A nanobody against a pentatricopeptide repeat protein

The target is the pentatricopeptide repeat-containing protein At5g66520 from lamiids, possibly just one domain of it: MSHRCIITWNTMISGLAVNGLCDNFIKLFDNMCYEHLIKPNDVIFIAILSACAHGGLVEEGKIIFNRMVNEFGIEPRIEHYGCVVDILGRDGLLDKAIRFVGAMRLEPNAVIWATLLSVCRIYKNGICC

The starting binder is a nanobody of 121 residues: QVQLVESGGGLVQAGDSLRLSCAASGLTFSDYFMGWFRQAPGREREFVASISGRGYPFYGTDSVKGRFAISRDNAKNTMYLQMNSLKPEDTAVYYCAAVEEFYPGKPYQYWGQGTQVTVSS

In silico complex, binder last:
């Protein structure tokens, strides 16, 4: 499959996720994988998870992260972890974000810690404030 | 204290249906992704299906799509796997598993003891 085909699918999927069209976004992802036989890589999952964070799509982000690991066997990288922290933080799920960071198998980077601090300031959670 | 108990396995003929159940205790069931895995003799454990806390299902291989249906009843703390059009290749021990949504550690935290499904030709 050409590089242009992956970019086109990535753009369409991300656009649907950002606009909160969750049923269409997941169907489009399945279409890419199983109708067009395009194997997703770690990069498309970064893009999809980032779009979920922007659109406030926590449930869809849970599904995508689980599928990446269990369906496609892709080990999470620091970028994937960062997207999940962003998803949880933007939706005000501070306790879940803290638990997620505490259970990471990789050392959190400065961006992840900054994201947690930003969430604490916005939502004024007693744990961080 | 978390317990997952599978039931509904057994011996059936090819083409038959079975419904597996997984009863969960010791956890807030709706906060967990639930999943089914299977292991045939001499083979590695494989992912069959999973279902999010709100009930969104997804499936492992193309061979199980359209034949297996995962569901959950959060009021009963129970997950189900409906298996239709069973084939001898479906013979395995089926395991129930649970993981907190957005858990970065292991894919699944808790496992049942398994239930045997045997499909004769």
């Amino acid at each position: 499959m050409s590089h242009r085909c992956i970019i086109t699918w990535n753009t369409m999927i991300s656009g649907l996720a950002v606009n909160g069209l969750c049923d269409n976004f997941i169907k489009l992802f399945d279409n890419m994988c199983y109708e067009h036989l395009i194997k997703p890589n770690d990069v498309i999952f970064i893009a999809i998870l980032s779009a979920c964070a922007h659109g406030g799509l926590v449930e869809e982000g849970k599904i995508i992260f689980n599928r990446m690991v269990n369906e496609f066997g892709i080990e999470p990288r620091i970028e994937h972890y960062g997207c999940v922290v962003d998803i949880l933080g933007r939706d005000g799920l501070l306790d879940k974000a803290i638990r997620f960071v505490g259970a990471m198998r990789l050392e959190p980077n400065a961006v992840i810690w900054a994201t947690l601090l930003s969430v604490c300031r916005i939502y004024k959670n007693g744990i961080c404030c | 204290q978390v317990q997952l108990v599978e039931s509904g396995g057994g011996l059936v003929q090819a083409g038959d249906s079975l419904r597996l159940s997984c009863a969960a205790s010791g956890l807030t069931f709706s906060d967990y992704f639930m999943g089914w895995f299977r292991q045939a003799p001499g083979r590695e454990r494989e992912f069959v299906a999973s279902i999010s806390g709100r009930g969104y299902p997804f499936y492992g291989t193309d061979s199980v799509k359209g034949r297996f249906a995962i569901s959950r009843d959060n009021a009963k703390n129970t997950m189900y796997l409906q298996m239709n059009s069973l084939k001898p290749e479906d013979t395995a021990v089926y395991y129930c598993a649970a993981v907190e949504e957005f858990y970065p550690g292991k894919p699944y935290q808790y496992w049942g003891q398994g239930t045997q499904v045997t499909v004769s030709s």

The site is mostly helical, with hydrophobic target residues such as Ile63, Phe65 and Leu88 among charged ones such as Glu59, Lys62 and Arg67. Residues are numbered sequentially along each chain, without an antibody numbering scheme. All structures and binding changes here are computed predictions, not measurements. Each variant is built on and compared with the current lead, initially the starting binder.

1. Q: What does P104I do in CDR3? A: It is predicted to be damaging. The binder's Pro104 rests against target Tyr81, Phe100, Ala103 and Met104, whereas the isoleucine variant cannot be placed confidently. Proline's ring restricts the backbone, so it may shape the loop in a way that another hydrophobic residue cannot.

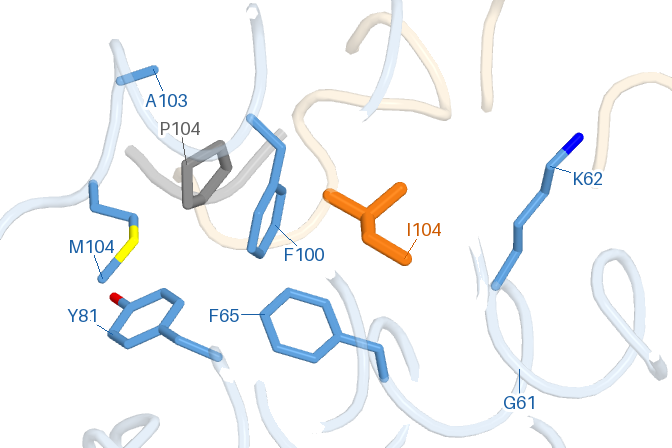
P104I laid onto the earlier pose, with the old side chain gray, the new one orange and target residues, including Tyr81, Phe100, Ala103 and Met104, blue. Throughout, dashed lines are the polar contacts of just the one model drawn; the text goes by what most predictions agree on, which may be fewer bonds.

2. Q: How does R54H fare in CDR2? A: The substitution is predicted to be tolerated, with little change either way. Histidine keeps arginine's contact with target Glu59 and adds a hydrogen bond to it, apparently an even trade. The current lead retains Arg54.

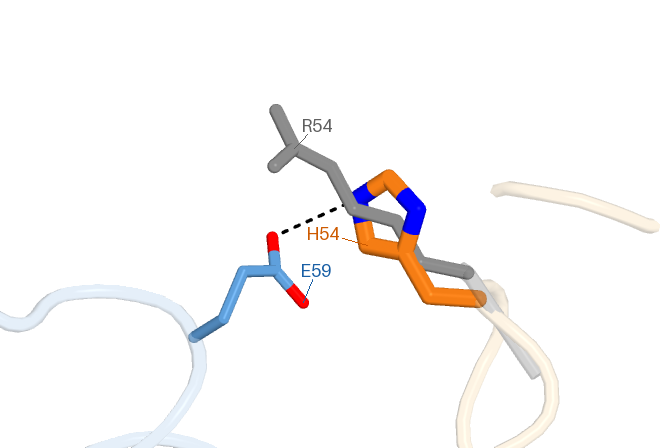
R54H beside target Glu59.

3. Q: What about E101Q in CDR3? A: This variant is predicted to be damaging. The binder's Glu101 forms a salt bridge with target Lys62, while sitting near the similarly charged target Glu59. Glutamine keeps the shape but drops the charge, and the modelled complex becomes uncertain. The attraction probably matters more than the repulsion.

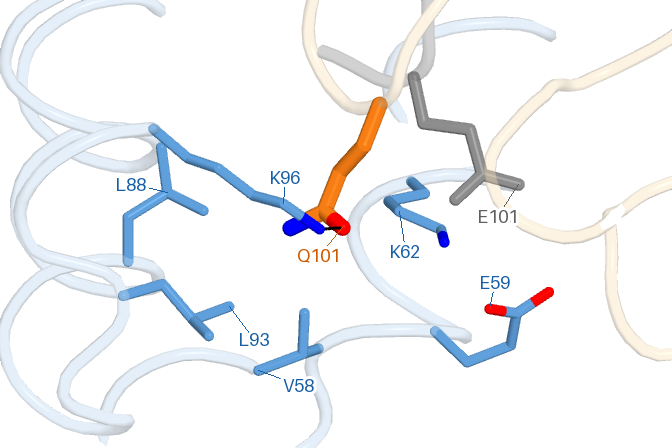
E101Q with target Glu59, Lys62 and Lys96.

4. Q: And E101D at the same position? A: It is predicted to be advantageous and becomes the current lead. Aspartate keeps the salt bridge to target Lys62, adds another to Lys96 and no longer sits close to Glu59. That target glutamate now pairs with the binder's Arg54. The shorter acid seems to preserve the useful charge while easing the repulsion.

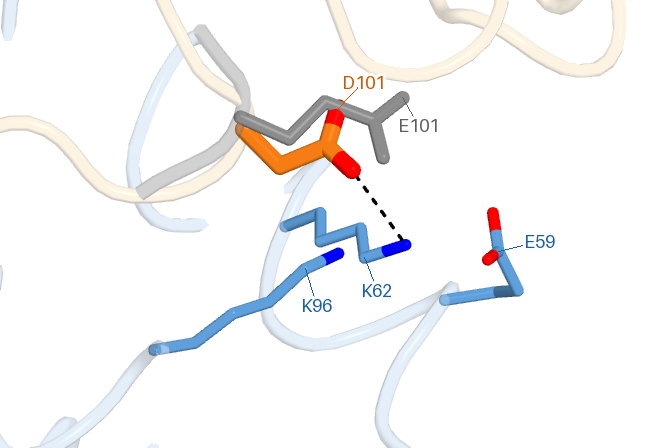
E101D with target Glu59, Lys62 and Lys96.

5. Q: What follows from F58R in CDR2? A: An advantageous change is predicted, and Arg58 joins Asp101 in the current lead. Phenylalanine lay against target Asn66 and Arg67. Arginine still touches Arg67, despite their like charges, and reaches Glu71 to form a salt bridge, which plausibly outweighs that cost.

Other contacts shift too. The binder's Asp31 pairs with target Lys96, its Arg54 loses the bridge to Glu59, and its Pro104 trades target Phe100 and Ala103 for Arg105.

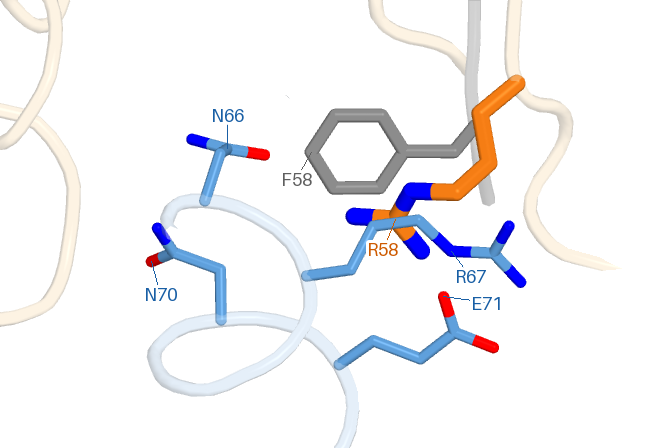
F58R with target Asn66, Arg67 and Glu71.

6. Q: What is the effect of F33L in CDR1? A: It is predicted to be severely damaging. The binder's Phe33 lies across target Lys62, Ile63 and Asn66, and no reliable binding arrangement emerges with leucine. Although still hydrophobic, leucine may be unable to cover the same surface as a flat ring.

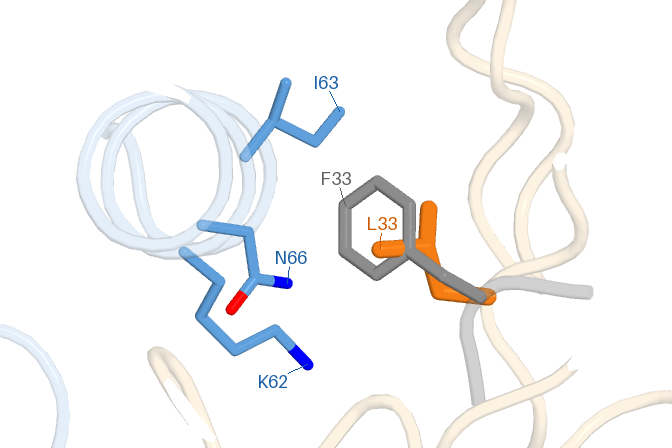
F33L with target Lys62, Ile63 and Asn66.

7. Q: How does G105I turn out in CDR3? A: The prediction is that it is strongly damaging. The binder's Gly105 only grazes target Val69, Asn70 and Arg105. The isoleucine variant's placement is uncertain, and those faint contacts do not explain why. Branching next to the backbone may be awkward in this loop.

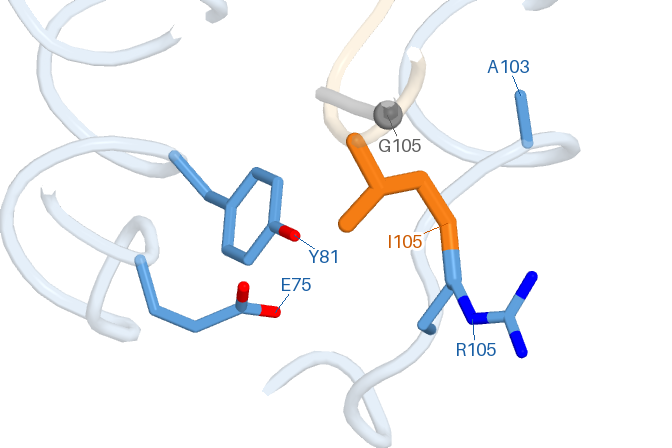
G105I with target Glu75, Tyr81, Ala103 and Arg105.

8. Q: What happens with E100L in CDR3? A: Leucine here is predicted to be highly damaging. The binder's Glu100 makes a salt bridge with target Arg99, which an uncharged side chain cannot replace. Losing that pairing may be why the variant has no dependable modelled fit.

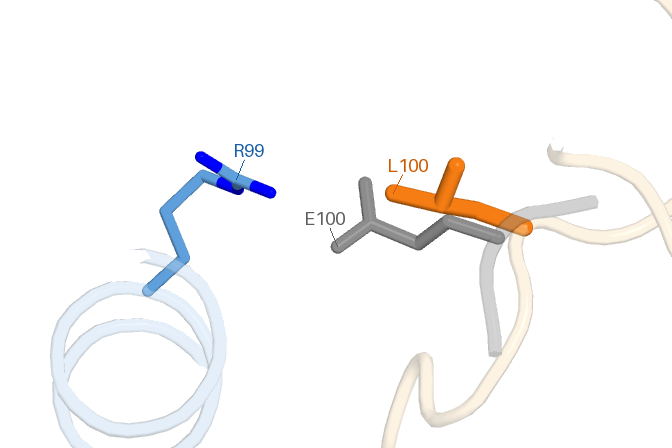
E100L beside target Arg99.

9. Q: Where does Y56G in CDR2 lead? A: To a change predicted to be very damaging. The binder's Tyr56 leans on target Asp23, Ile26 and Ile63, and with glycine the complex is no longer confidently modelled. Removing the ring presumably uncovers the two isoleucines and may also loosen the loop.

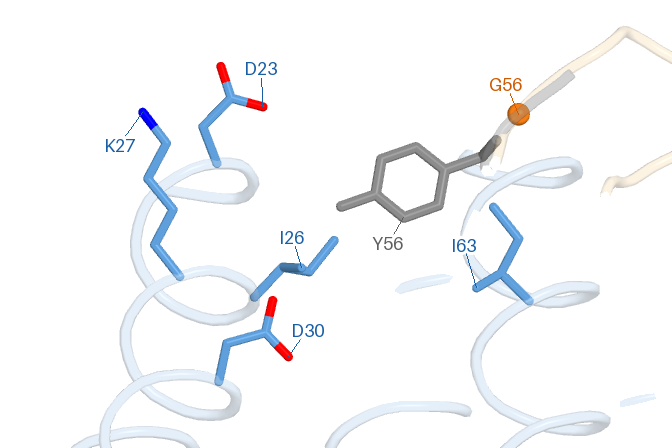
Y56G with target Asp23, Ile26 and Ile63.

10. Q: What does K106W do in CDR3? A: It is predicted to be severely damaging. The binder's Lys106 touches target Val69, while the tryptophan variant finds no convincing position. A rigid double ring may not fit where a flexible chain does, though this modest contact leaves the size of the loss unexplained.

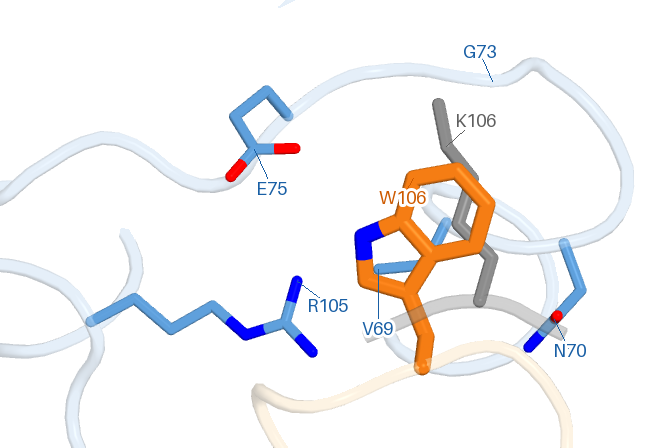
K106W laid onto the earlier pose, with target Val69, Asn70 and Arg105.

11. Q: How does R58E compare in CDR2? A: The charge reversal is predicted to be strongly damaging, and the variant's placement is doubtful. The binder's Arg58 pairs with target Glu71 while lying close to Arg67. Glutamate could in principle attract Arg67, but it would repel Glu71. Since neutral phenylalanine also fares less well than arginine, Glu71 appears to be the partner that counts.

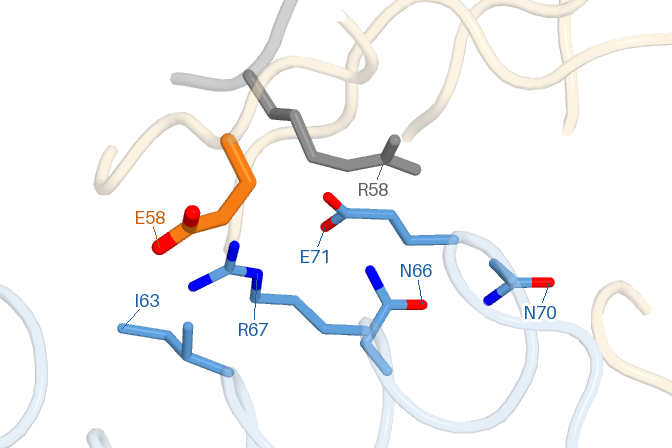
R58E with target Arg67 and Glu71.

12. Q: What comes of S52F in CDR2? A: A heavily damaging effect is predicted. The binder's Ser52 hydrogen-bonds to target Glu59 and touches Ile63, but phenylalanine yields no trustworthy complex. It cannot make that hydrogen bond, and it is probably too bulky for the space serine occupies.

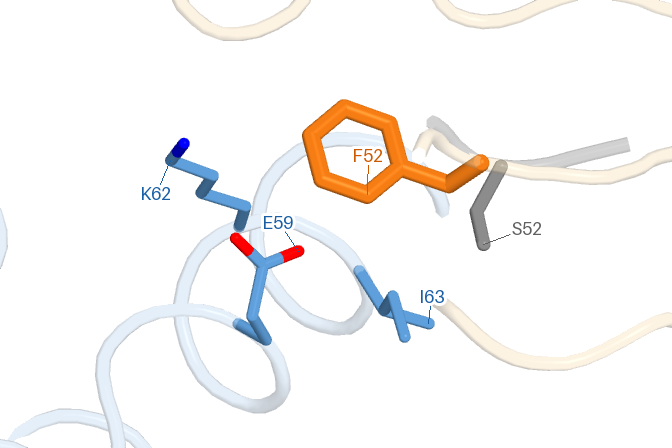
S52F with target Glu59, Lys62 and Ile63.

13. Q: What about F33T in CDR1? A: Threonine is predicted to be very damaging, leaving the binding arrangement unresolved. Small and polar, it is unlikely to span target Lys62, Ile63 and Asn66 as phenylalanine does. As with leucine, the ring's broad contact may be what is missing.

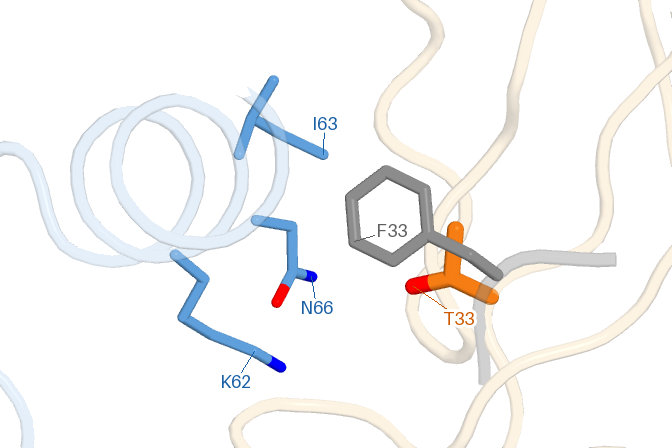
F33T with target Lys62, Ile63 and Asn66.

14. Q: How does G105Y fare in CDR3? A: It is predicted to be advantageous, and the current lead now carries Tyr105 alongside Arg58 and Asp101. Where glycine made only glancing contacts, tyrosine lies against target Arg105 and hydrogen-bonds to its backbone. Isoleucine's side chain cannot make such a bond, which may help explain their different outcomes.

Meanwhile, the binder's Pro104 exchanges target Arg105 for Phe65, and its Ser52 loses the hydrogen bond to Glu59.

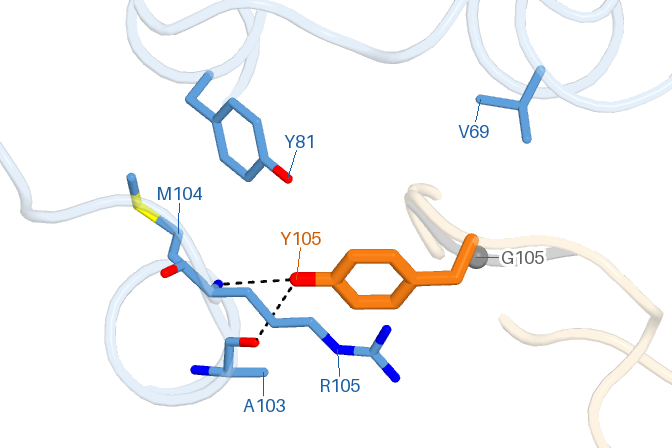
G105Y with target Tyr81, Ala103, Met104 and Arg105.

15. Q: What is the effect of F33Y in CDR1? A: This substitution is predicted to be severely damaging. Tyrosine adds only a hydroxyl to the ring that contacts target Lys62, Ile63 and Asn66, yet confidence in the complex is lost. There may be no room, or no hydrogen-bonding partner, for the extra group.

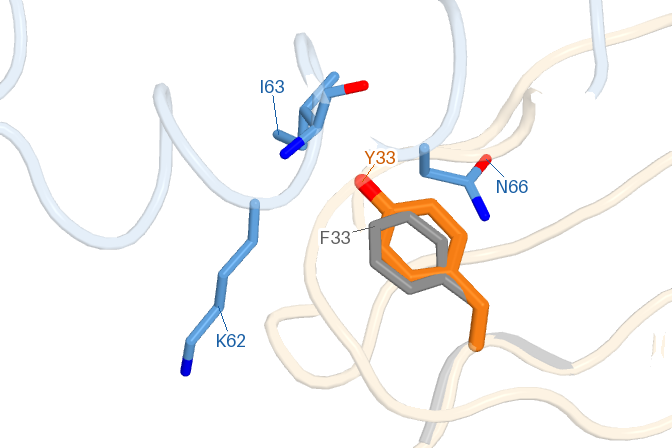
F33Y laid onto the earlier pose, with target Lys62, Ile63 and Asn66.

16. Q: And F33W? A: Tryptophan is also predicted to be highly damaging, with no clear placement on the target. Its larger ring may crowd target Lys62, Ile63 and Asn66. Smaller, larger and more polar replacements all fare badly, suggesting a close fit to phenylalanine itself.

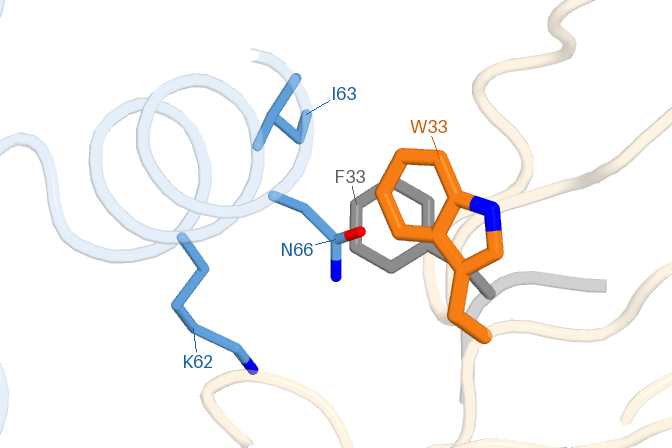
F33W with target Lys62, Ile63 and Asn66.

17. Q: What does Y105K do in CDR3? A: It is predicted to be strongly damaging, and the modelled fit becomes unreliable. Lysine removes the tyrosine that lies against target Arg105 and bonds to its backbone. It also brings a positive charge near that arginine, a likely liability that glycine did not have.

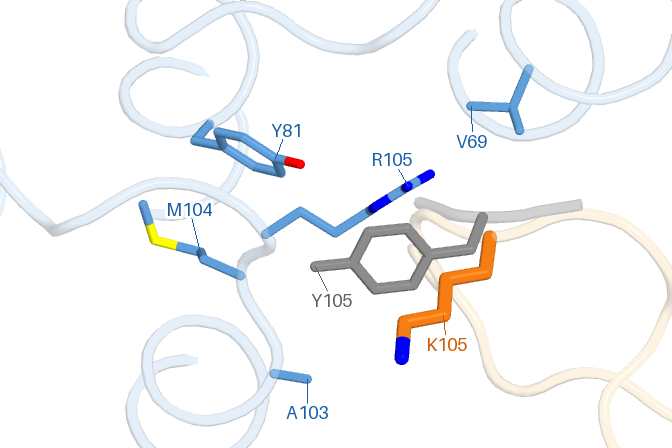
Y105K with target Tyr81, Ala103, Met104 and Arg105.

The best design overall is F58R+E101D+G105Y. It has a confidently modelled interface and is predicted to bind far better than the starting nanobody.

Its sequence is: QVQLVESGGGLVQAGDSLRLSCAASGLTFSDYFMGWFRQAPGREREFVASISGRGYPRYGTDSVKGRFAISRDNAKNTMYLQMNSLKPEDTAVYYCAAVEDFYPYKPYQYWGQGTQVTVSS

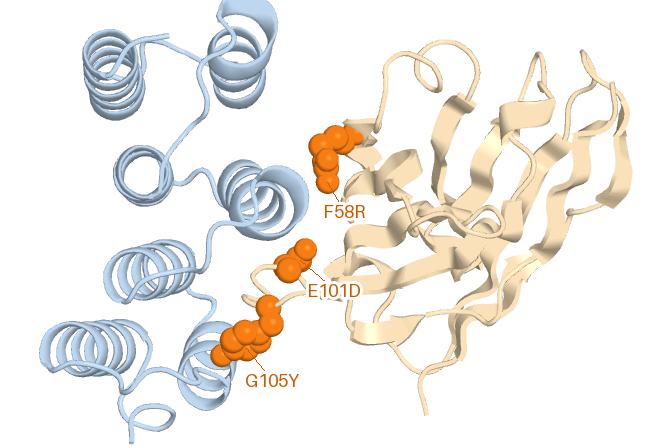
The final complex, with the target pale blue, the binder pale orange and the side chains that differ from the start as orange spheres.

What does this target want from a binder? The predictions favor close hydrophobic packing supported by well-placed charges. For packing, they favor phenylalanine at binder position 33, tyrosine at 56 over target Ile26 and Ile63, and proline at 104, which ends up against target Phe65, Pro76 and Tyr81. The binder's Phe102 also nestles among target Phe65, Val84, Leu88 and Phe100, although it was never varied. At binder position 105, tyrosine is preferred, offering both a ring and a hydrogen bond to target Arg105.

Among the charges, the predictions favor a short acid at binder position 101 for target Lys62 and arginine at 58 for target Glu71. In the final model, the binder's Asp31 pairs with target Lys96 and its Arg54 again pairs with Glu59, though histidine at 54 did about as well when tried. Glutamate at binder position 100 also looks worth keeping, even though its bridge to target Arg99 is not among the final contacts.

On the binder, the predictions argue against replacing Phe33 or Pro104, stripping the ring from 56, neutralizing 100 or 101, putting an acid at 58, placing bulky aromatics at 52 or 106, and using isoleucine or lysine at 105.